# Fitting a minibinder to the helical face of Protein C10

The binder in this story covers a mostly helical surface of Protein C10 from Entelegynae, whose sequence here may be a single domain. Methionines line one side of the site, phenylalanine and leucines fill the middle, and charged residues stand around the rim.

Target sequence: MSVSPTSILSVERAKASLRDIIAALSLPDHAARITEAKNNAGNDMMMYMQLVFPLATQIQQDVIQNYGFPADREGLLEFTRIIKMLAKENEEIAQMDEDLRSLLIPSMVLPYPQTTSN

The binder has 64 residues, forming two helices joined by a loop.

Starting binder sequence: MSKEELKKLIEEAEFLLIMFIRYFPPPHHHHHHHSKEEVKAMFKFIKEFEKYIEELKKELKEME

Modelled complex:
Amino acid sequence: MSVSPTSILSVERAKASLRDIIAALSLPDHAARITEAKNNAGNDMMMYMQLVFPLATQIQQDVIQNYGFPADREGLLEFTRIIKMLAKENEEIAQMDEDLRSLLIPSMVLPYPQTTSN
Amino acid sequence: MSKEELKKLIEEAEFLLIMFIRYFPPPHHHHHHHSKEEVKAMFKFIKEFEKYIEELKKELKEME
Repeated sequence: MSVSPTSILSVERAKASLRDIIAALSLPDHAARITEAKNNAGNDMMMYMQLVFPLATQIQQDVIQNYGFPADREGLLEFTRIIKMLAKENEEIAQMDEDLRSLLIPSMVLPYPQTTSN
Repeated sequence: MSKEELKKLIEEAEFLLIMFIRYFPPPHHHHHHHSKEEVKAMFKFIKEFEKYIEELKKELKEME
């Protein structure tokens, strides 16, 4: 059943959830695990998808349960769908989603990854 | 790897690809953040990861 995205997740809760996800990715224990995985993946995007991306998606799953979504794959897929729909109508959500994307998806064009955090 | 472990790996790989694609930016994004080369690399990677999943499914089929 498809309903208006704001009836499932308000704009203010969408912003809060995105801030919480970005903050969670920066928590010391999470950041250390992600950095270790990134080092193990190197510049290999296949390894990144297998070592790094699952950690990041698990962190997102843990956060979205505070916003009414199951802490599982289906919950994160629904959350992401709603965020993308809200981003079409709200520039601040679009920018926050872009910020999250840049934390999750490394640049593939440069000779080597340009990581400056952690 | 057991048959059950391979099934779980395929499910995880498919989920991760869907999540990756959902972060793929729309065409004509105002912020000028994605060069032509970056977009080409992203499409190339999506195809490579799809092929990886196809190979896993083929391996599973050979176990059946």

Every structure, gain, loss and unchanged result below is computed rather than measured. A script chooses the mutations, and each candidate is built on and compared with the current lead, the best design so far.

## The loop and the two helical faces

The first candidate puts isoleucine in place of Pro27, a binder loop residue with no lasting contact with the target. The mutation is predicted to be neutral and is not kept. Isoleucine finds no partner either, while binder Leu16 loses touch with target Met49.

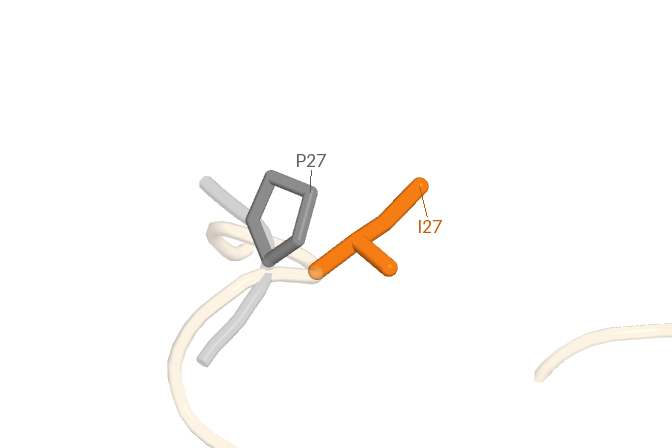
Isoleucine (orange) in place of binder Pro27 (gray), with no target residue, blue in other close-ups, near enough to draw. Dashes in these pictures mark polar contacts in a single prediction; only those that persist from model to model count as bonds in the text.

Next come aspartate in place of Phe15 and tyrosine in place of Leu17, both on the binder's first helix. Phe15 rests against target Arg73 and Leu77, while Leu17 only grazes target Met49. The modelled interaction gets much weaker, and the pair is dropped. No reliable binding position emerges. A charge on a greasy patch is a plausible cause, though this candidate cannot separate the mutations.

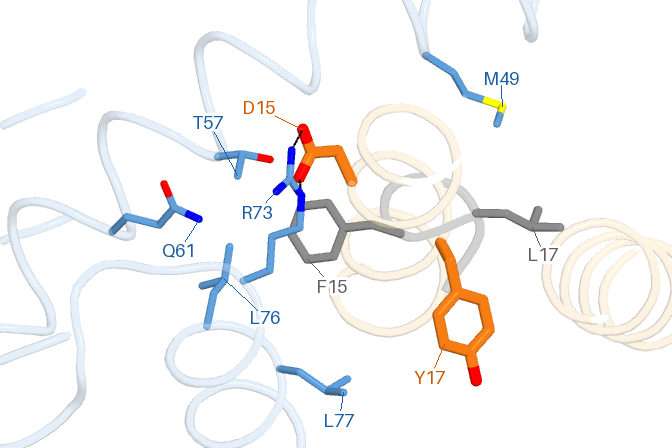
Aspartate and tyrosine in place of binder Phe15 and Leu17, with target Met49, Arg73 and Leu77.

On the second helix, valine goes in place of Tyr52, which lies against target Met46 and hydrogen bonds to target Gln50. This is expected to hurt badly, so the starting design stays. The binder's placement becomes uncertain. Valine probably cannot reach as far as the ring, and its branched shape suits helices less well.

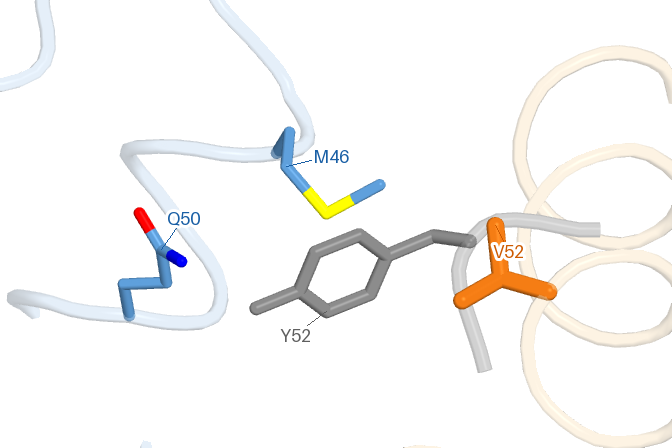
Valine in place of binder Tyr52, beside target Met46 and Gln50.

## Along the first helix

Binder Met19 sits mid-site among target Phe53, Leu76, Leu77 and Thr80. Arginine in its place is predicted to be neutral and is not adopted. The arginine still meets target Phe53 and Leu76 and hydrogen bonds to Thr57 and Gln60, but binder Tyr23 loses its own bond to Gln60. The gains and losses may simply cancel.

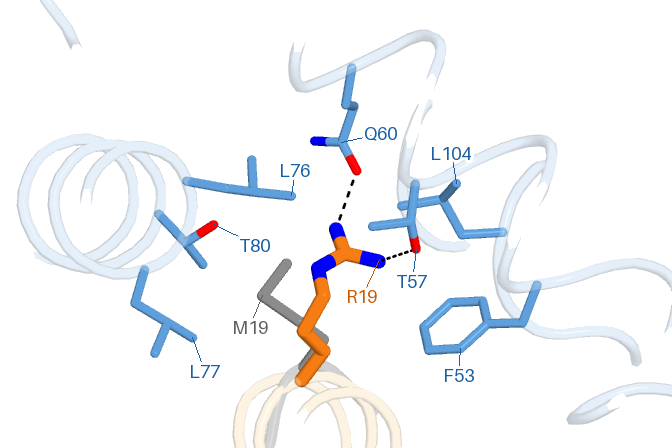
Arginine in place of binder Met19, among target Phe53, Thr57, Gln60 and Leu76.

Another candidate has leucine in place of Glu12, which leans on target Arg73 and forms a salt bridge with it. The modelled interaction is about as strong as before, and glutamate stays. Leucine keeps the packing without the charge, suggesting that this salt bridge adds little.

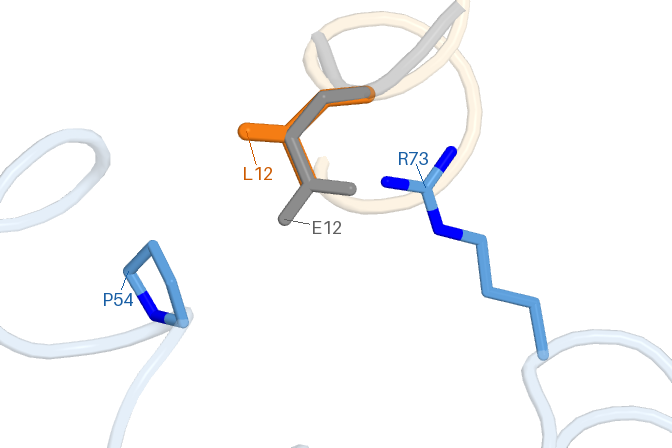
Leucine in place of binder Glu12, near target Pro54 and Arg73.

Tyrosine in place of Phe20 arrives together with tyrosine in place of His34. Phe20 nestles against target Met45, Met49 and Ile105, whereas His34, in the loop, has no regular partner. The pair is predicted to be deleterious and is discarded. The binder shifts, its Tyr20 loses target Ile105, and its Tyr34 makes no stable contact. A hydroxyl may fit poorly in the nonpolar surroundings of position 20, but that mutation is not tested alone.

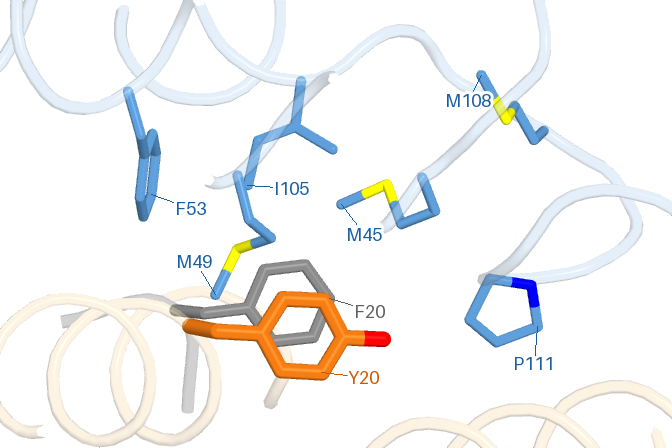
Tyrosine in place of binder Phe20, with target Met45, Met49 and Ile105.

Near the end of the first helix, leucine goes in place of Arg22. The arginine touches target Leu77 and Thr80 and hydrogen bonds to the Leu77 backbone, while its own backbone bonds to target Lys84. The mutation is expected to help, and this candidate becomes the current lead. Leucine keeps the Thr80 contact and the Lys84 bond, and binder Tyr23 now also reaches Thr80. With target Arg81 and Lys84 nearby, removing a positive charge may ease repulsion.

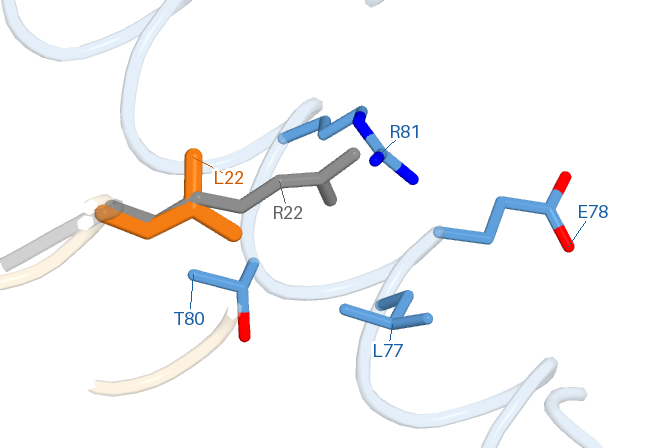
Leucine in place of binder Arg22, beside target Leu77, Thr80 and Arg81.

## Around the methionine patch

The next candidate combines arginine in place of His32, a loop residue without a settled contact, with isoleucine in place of Phe49, which covers target Met46 and Met49 from the second helix. The modelled interaction gets far weaker, and neither is kept. The binder has no dependable position on the target. Methionines pack well against aromatic rings, so losing the ring may matter, although the arginine could contribute.

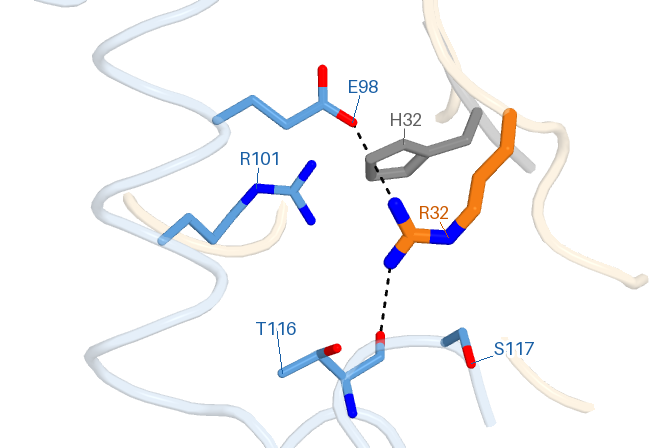
Arginine in place of binder His32, with target Glu98 and Arg101.

Back on the first helix, leucine goes in place of Phe15 and phenylalanine in place of Leu17. In the current lead, Phe15 contacts target Thr57, Arg73 and Leu77, and Leu17 skims target Met49. The pair is expected to hurt and is set aside. Leu15 meets target Arg73, Leu76 and Leu77, while Phe17 holds on to nothing. Among other rearrangements, the salt bridge from binder Glu11 to target Arg73 disappears. Leucine may fill this spot less well than a ring, though either mutation could be responsible.

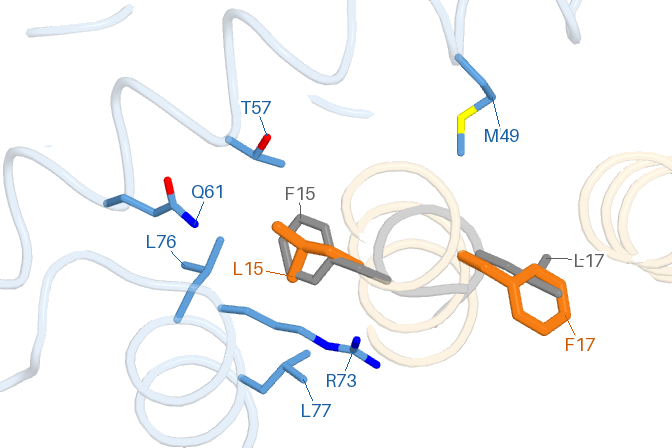
Leucine and phenylalanine in place of binder Phe15 and Leu17, with target Met49, Thr57, Arg73 and Leu77.

Tryptophan in place of Glu48 alters a second-helix position with no consistent target contact. It is predicted to be deleterious, so glutamate remains. The large ring only brushes target Met46, and the contacts offer no clear explanation for the loss.

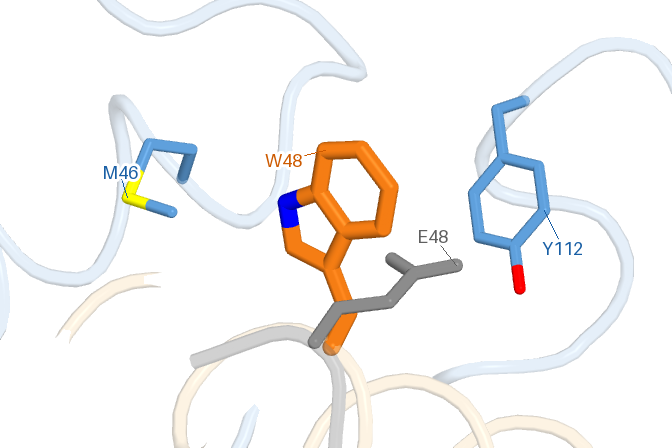
Tryptophan in place of binder Glu48, near target Met46 and Tyr112.

Then comes threonine in place of Tyr52, which in the current lead rests on target Met46 without the earlier Gln50 bond. The modelled interaction gets much weaker, and tyrosine is retained. As with valine, no trustworthy arrangement of the complex appears. Together these results suggest that the ring's reach and packing matter more than its hydrogen bond.

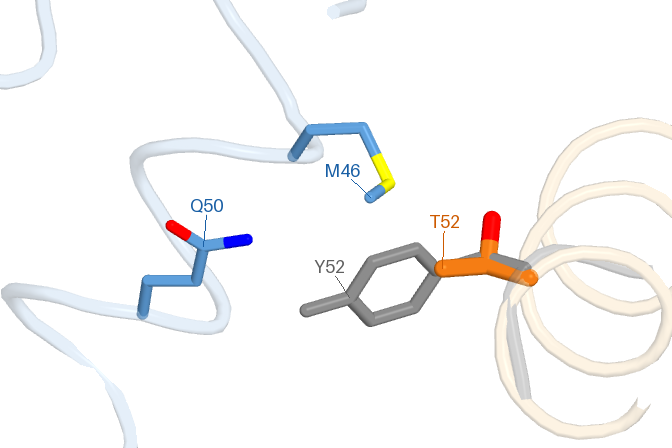
Threonine in place of binder Tyr52, laid onto the earlier design's pose beside target Met46 and Gln50.

## From the rim to the central patch

Two loop mutations now return together: isoleucine in place of Pro27 and tyrosine in place of His34. Neither original residue engages the target steadily. The combination is predicted to be beneficial, and both join Leu22 in the current lead. Tyr34 lies against target Arg101 and hydrogen bonds to it, while Ile27 stays unengaged. Binder Leu22 also gains target Arg81, and binder Met42 gains target Met108. The tyrosine contact is an appealing explanation, but it was absent alongside Tyr20, and replacing the proline may help the loop present it.

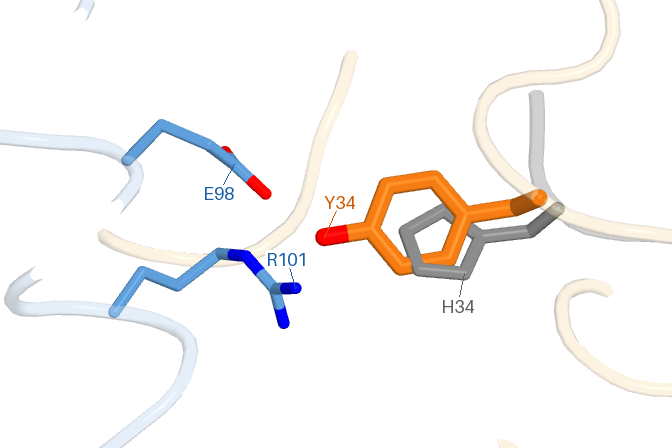
Tyrosine in place of binder His34, with target Glu98 and Arg101.

On the second helix, glycine in place of Glu38 is paired with glutamine in place of Tyr52. The old residues touch target Val109 and Met46, respectively. This is expected to hurt greatly, and the current lead stands. Both replacements make only glancing contact, and binder Phe20 loses target Ile105. The result fits the earlier losses of Tyr52, although glycine may also loosen the helix.

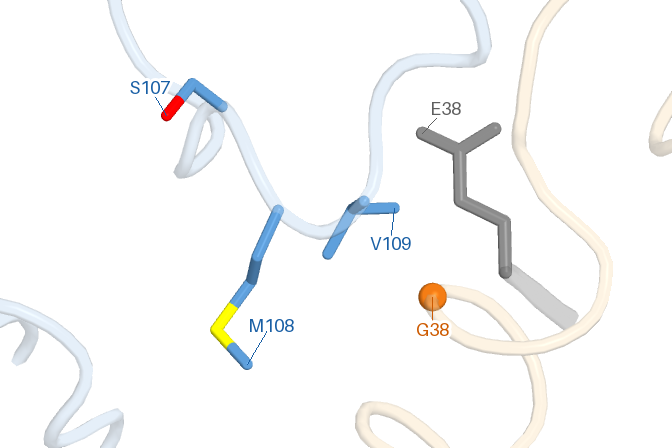
Glycine in place of binder Glu38, near target Ser107, Met108 and Val109.

Tyrosine goes in place of Met19, still surrounded by target Phe53, Leu76, Leu77 and Thr80. The modelled interaction gets weaker, so methionine stays. The ring gives up Thr80, reaches target Thr57 and Leu104, and hydrogen bonds to target Gln60. Since arginine was tolerated, this pocket may accept a flexible chain more readily than a rigid ring, whatever new contacts the ring makes.

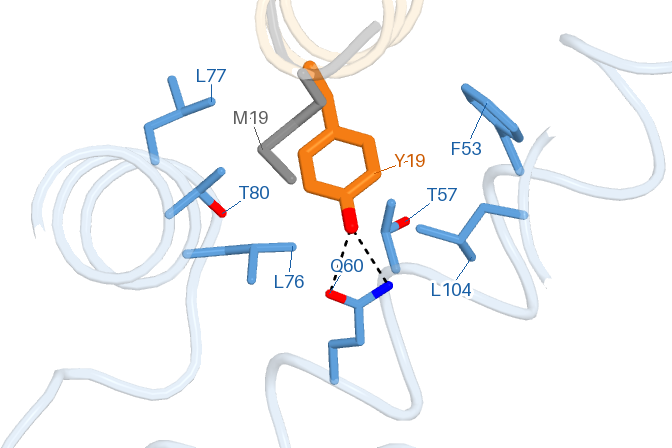
Tyrosine in place of binder Met19, among target Phe53, Thr57, Gln60 and Leu104.

Tyrosine in place of Leu17, which scarcely reaches target Met49, now appears alone. It is predicted to be neutral and is not carried forward. The tyrosine has no persistent target contact. This points toward Asp15 as the trouble in the earlier pair, although the surrounding design has since changed.

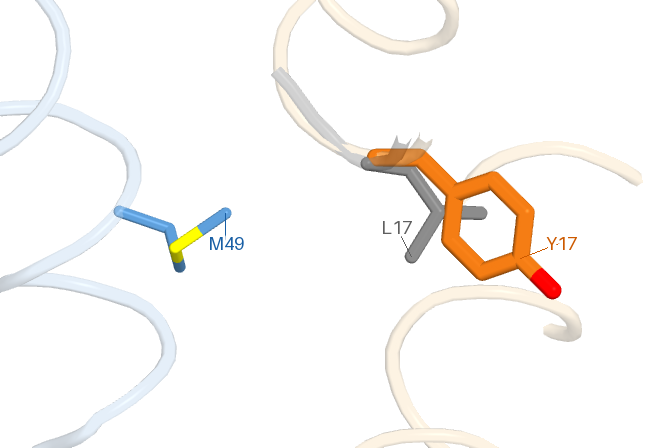
Tyrosine in place of binder Leu17, with target Met49.

## The loop and its neighbours

Threonine in place of Phe24 changes a loop residue that has no stable hold on the target. The mutation is expected to help and enters the current lead. Threonine makes no regular contact either, though binder Glu38 gains target Met108. Direct contacts do not explain the improvement, which might come from a change in loop shape.

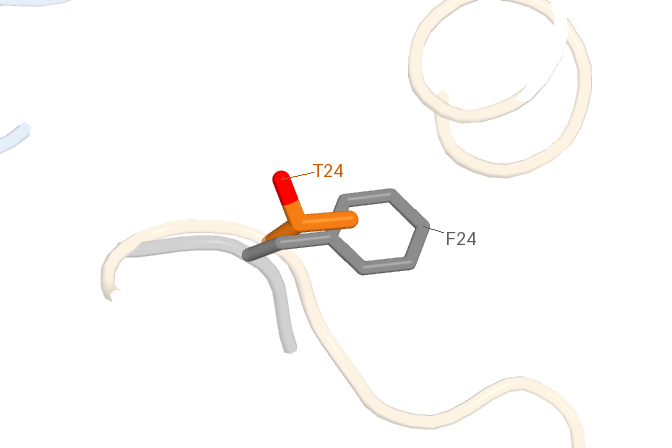
Threonine in place of binder Phe24, with no target residue close enough to draw.

The following candidate carries histidine in place of Met42 and lysine in place of Glu50, both on the second helix. Met42 sits against target Met108, while Glu50 has no steady partner on the target. The modelled interaction gets stronger, and both mutations are kept. His42 retains Met108 and adds a hydrogen bond to target Arg101, Lys50 remains unengaged, and binder Glu38 lets go of Met108. The new bond may help, but so may the charge reversal.

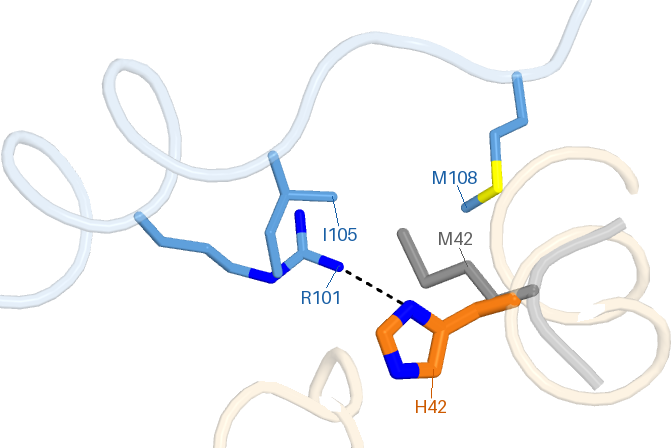
Histidine in place of binder Met42, with target Arg101, Ile105 and Met108.

Asparagine goes in place of His29, another loop residue without a lasting target contact. The change is predicted to be neutral, leaving the current lead as it is. Asparagine also finds no partner, which probably explains why little changes.

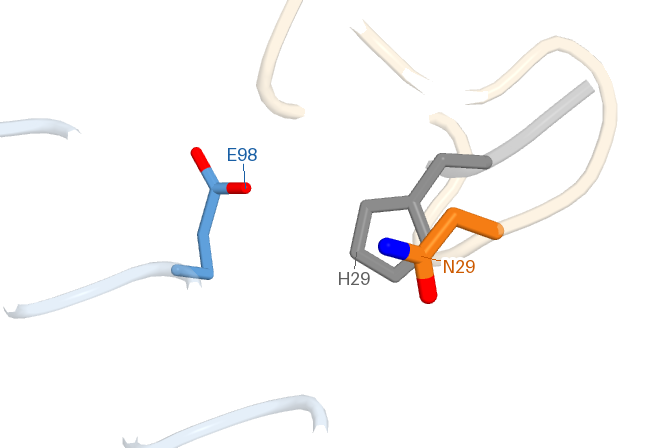
Asparagine in place of binder His29, near target Glu98.

## The whole interface

The best design overall carries Leu22, Thr24, Ile27, Tyr34, His42 and Lys50. Its modelled interaction is far stronger than that of the starting binder, and its interface is predicted with confidence.

Final binder sequence: MSKEELKKLIEEAEFLLIMFILYTPPIHHHHHHYSKEEVKAHFKFIKEFKKYIEELKKELKEME

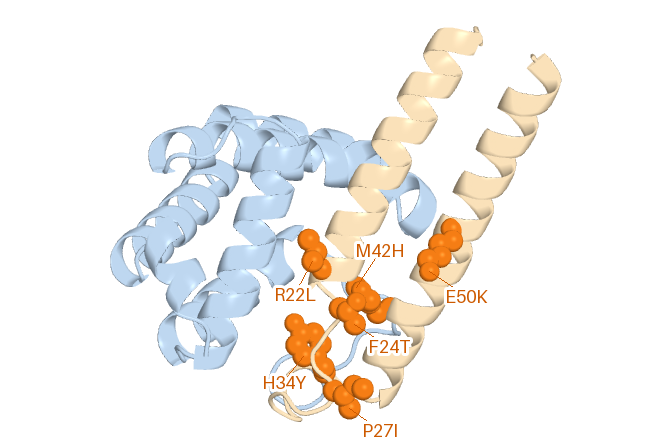
The final complex, with the target in pale blue, the binder in pale orange and side chains that differ from the start as orange spheres.

The predictions favor a binder that covers the target's methionines with aromatic rings: Phe20 and Phe45 over target Met45 and Met49, and Phe49 and Tyr52 over target Met46. The evidence is firmest for Tyr52, since Phe20 and Phe49 change only in pairs and Phe45 is never varied. In the middle of the site, they favor binder Phe15 against target Arg73 and Leu77, and a long, flexible side chain at binder position 19.

At the positively charged rim, the preference is for leucine over arginine at binder position 22. The best design also gathers binder Tyr23, Tyr34 and His42 around target Arg101, offering uncharged packing and hydrogen bonds, and it benefits from threonine at loop position 24 despite the lack of direct contact. The changes to avoid in the binder, by these predictions, are smaller side chains at 52, tyrosine at 19 and tryptophan at 48, along with, less certainly, a negative charge at 15, a hydroxyl at 20 and the loss of the ring at 49.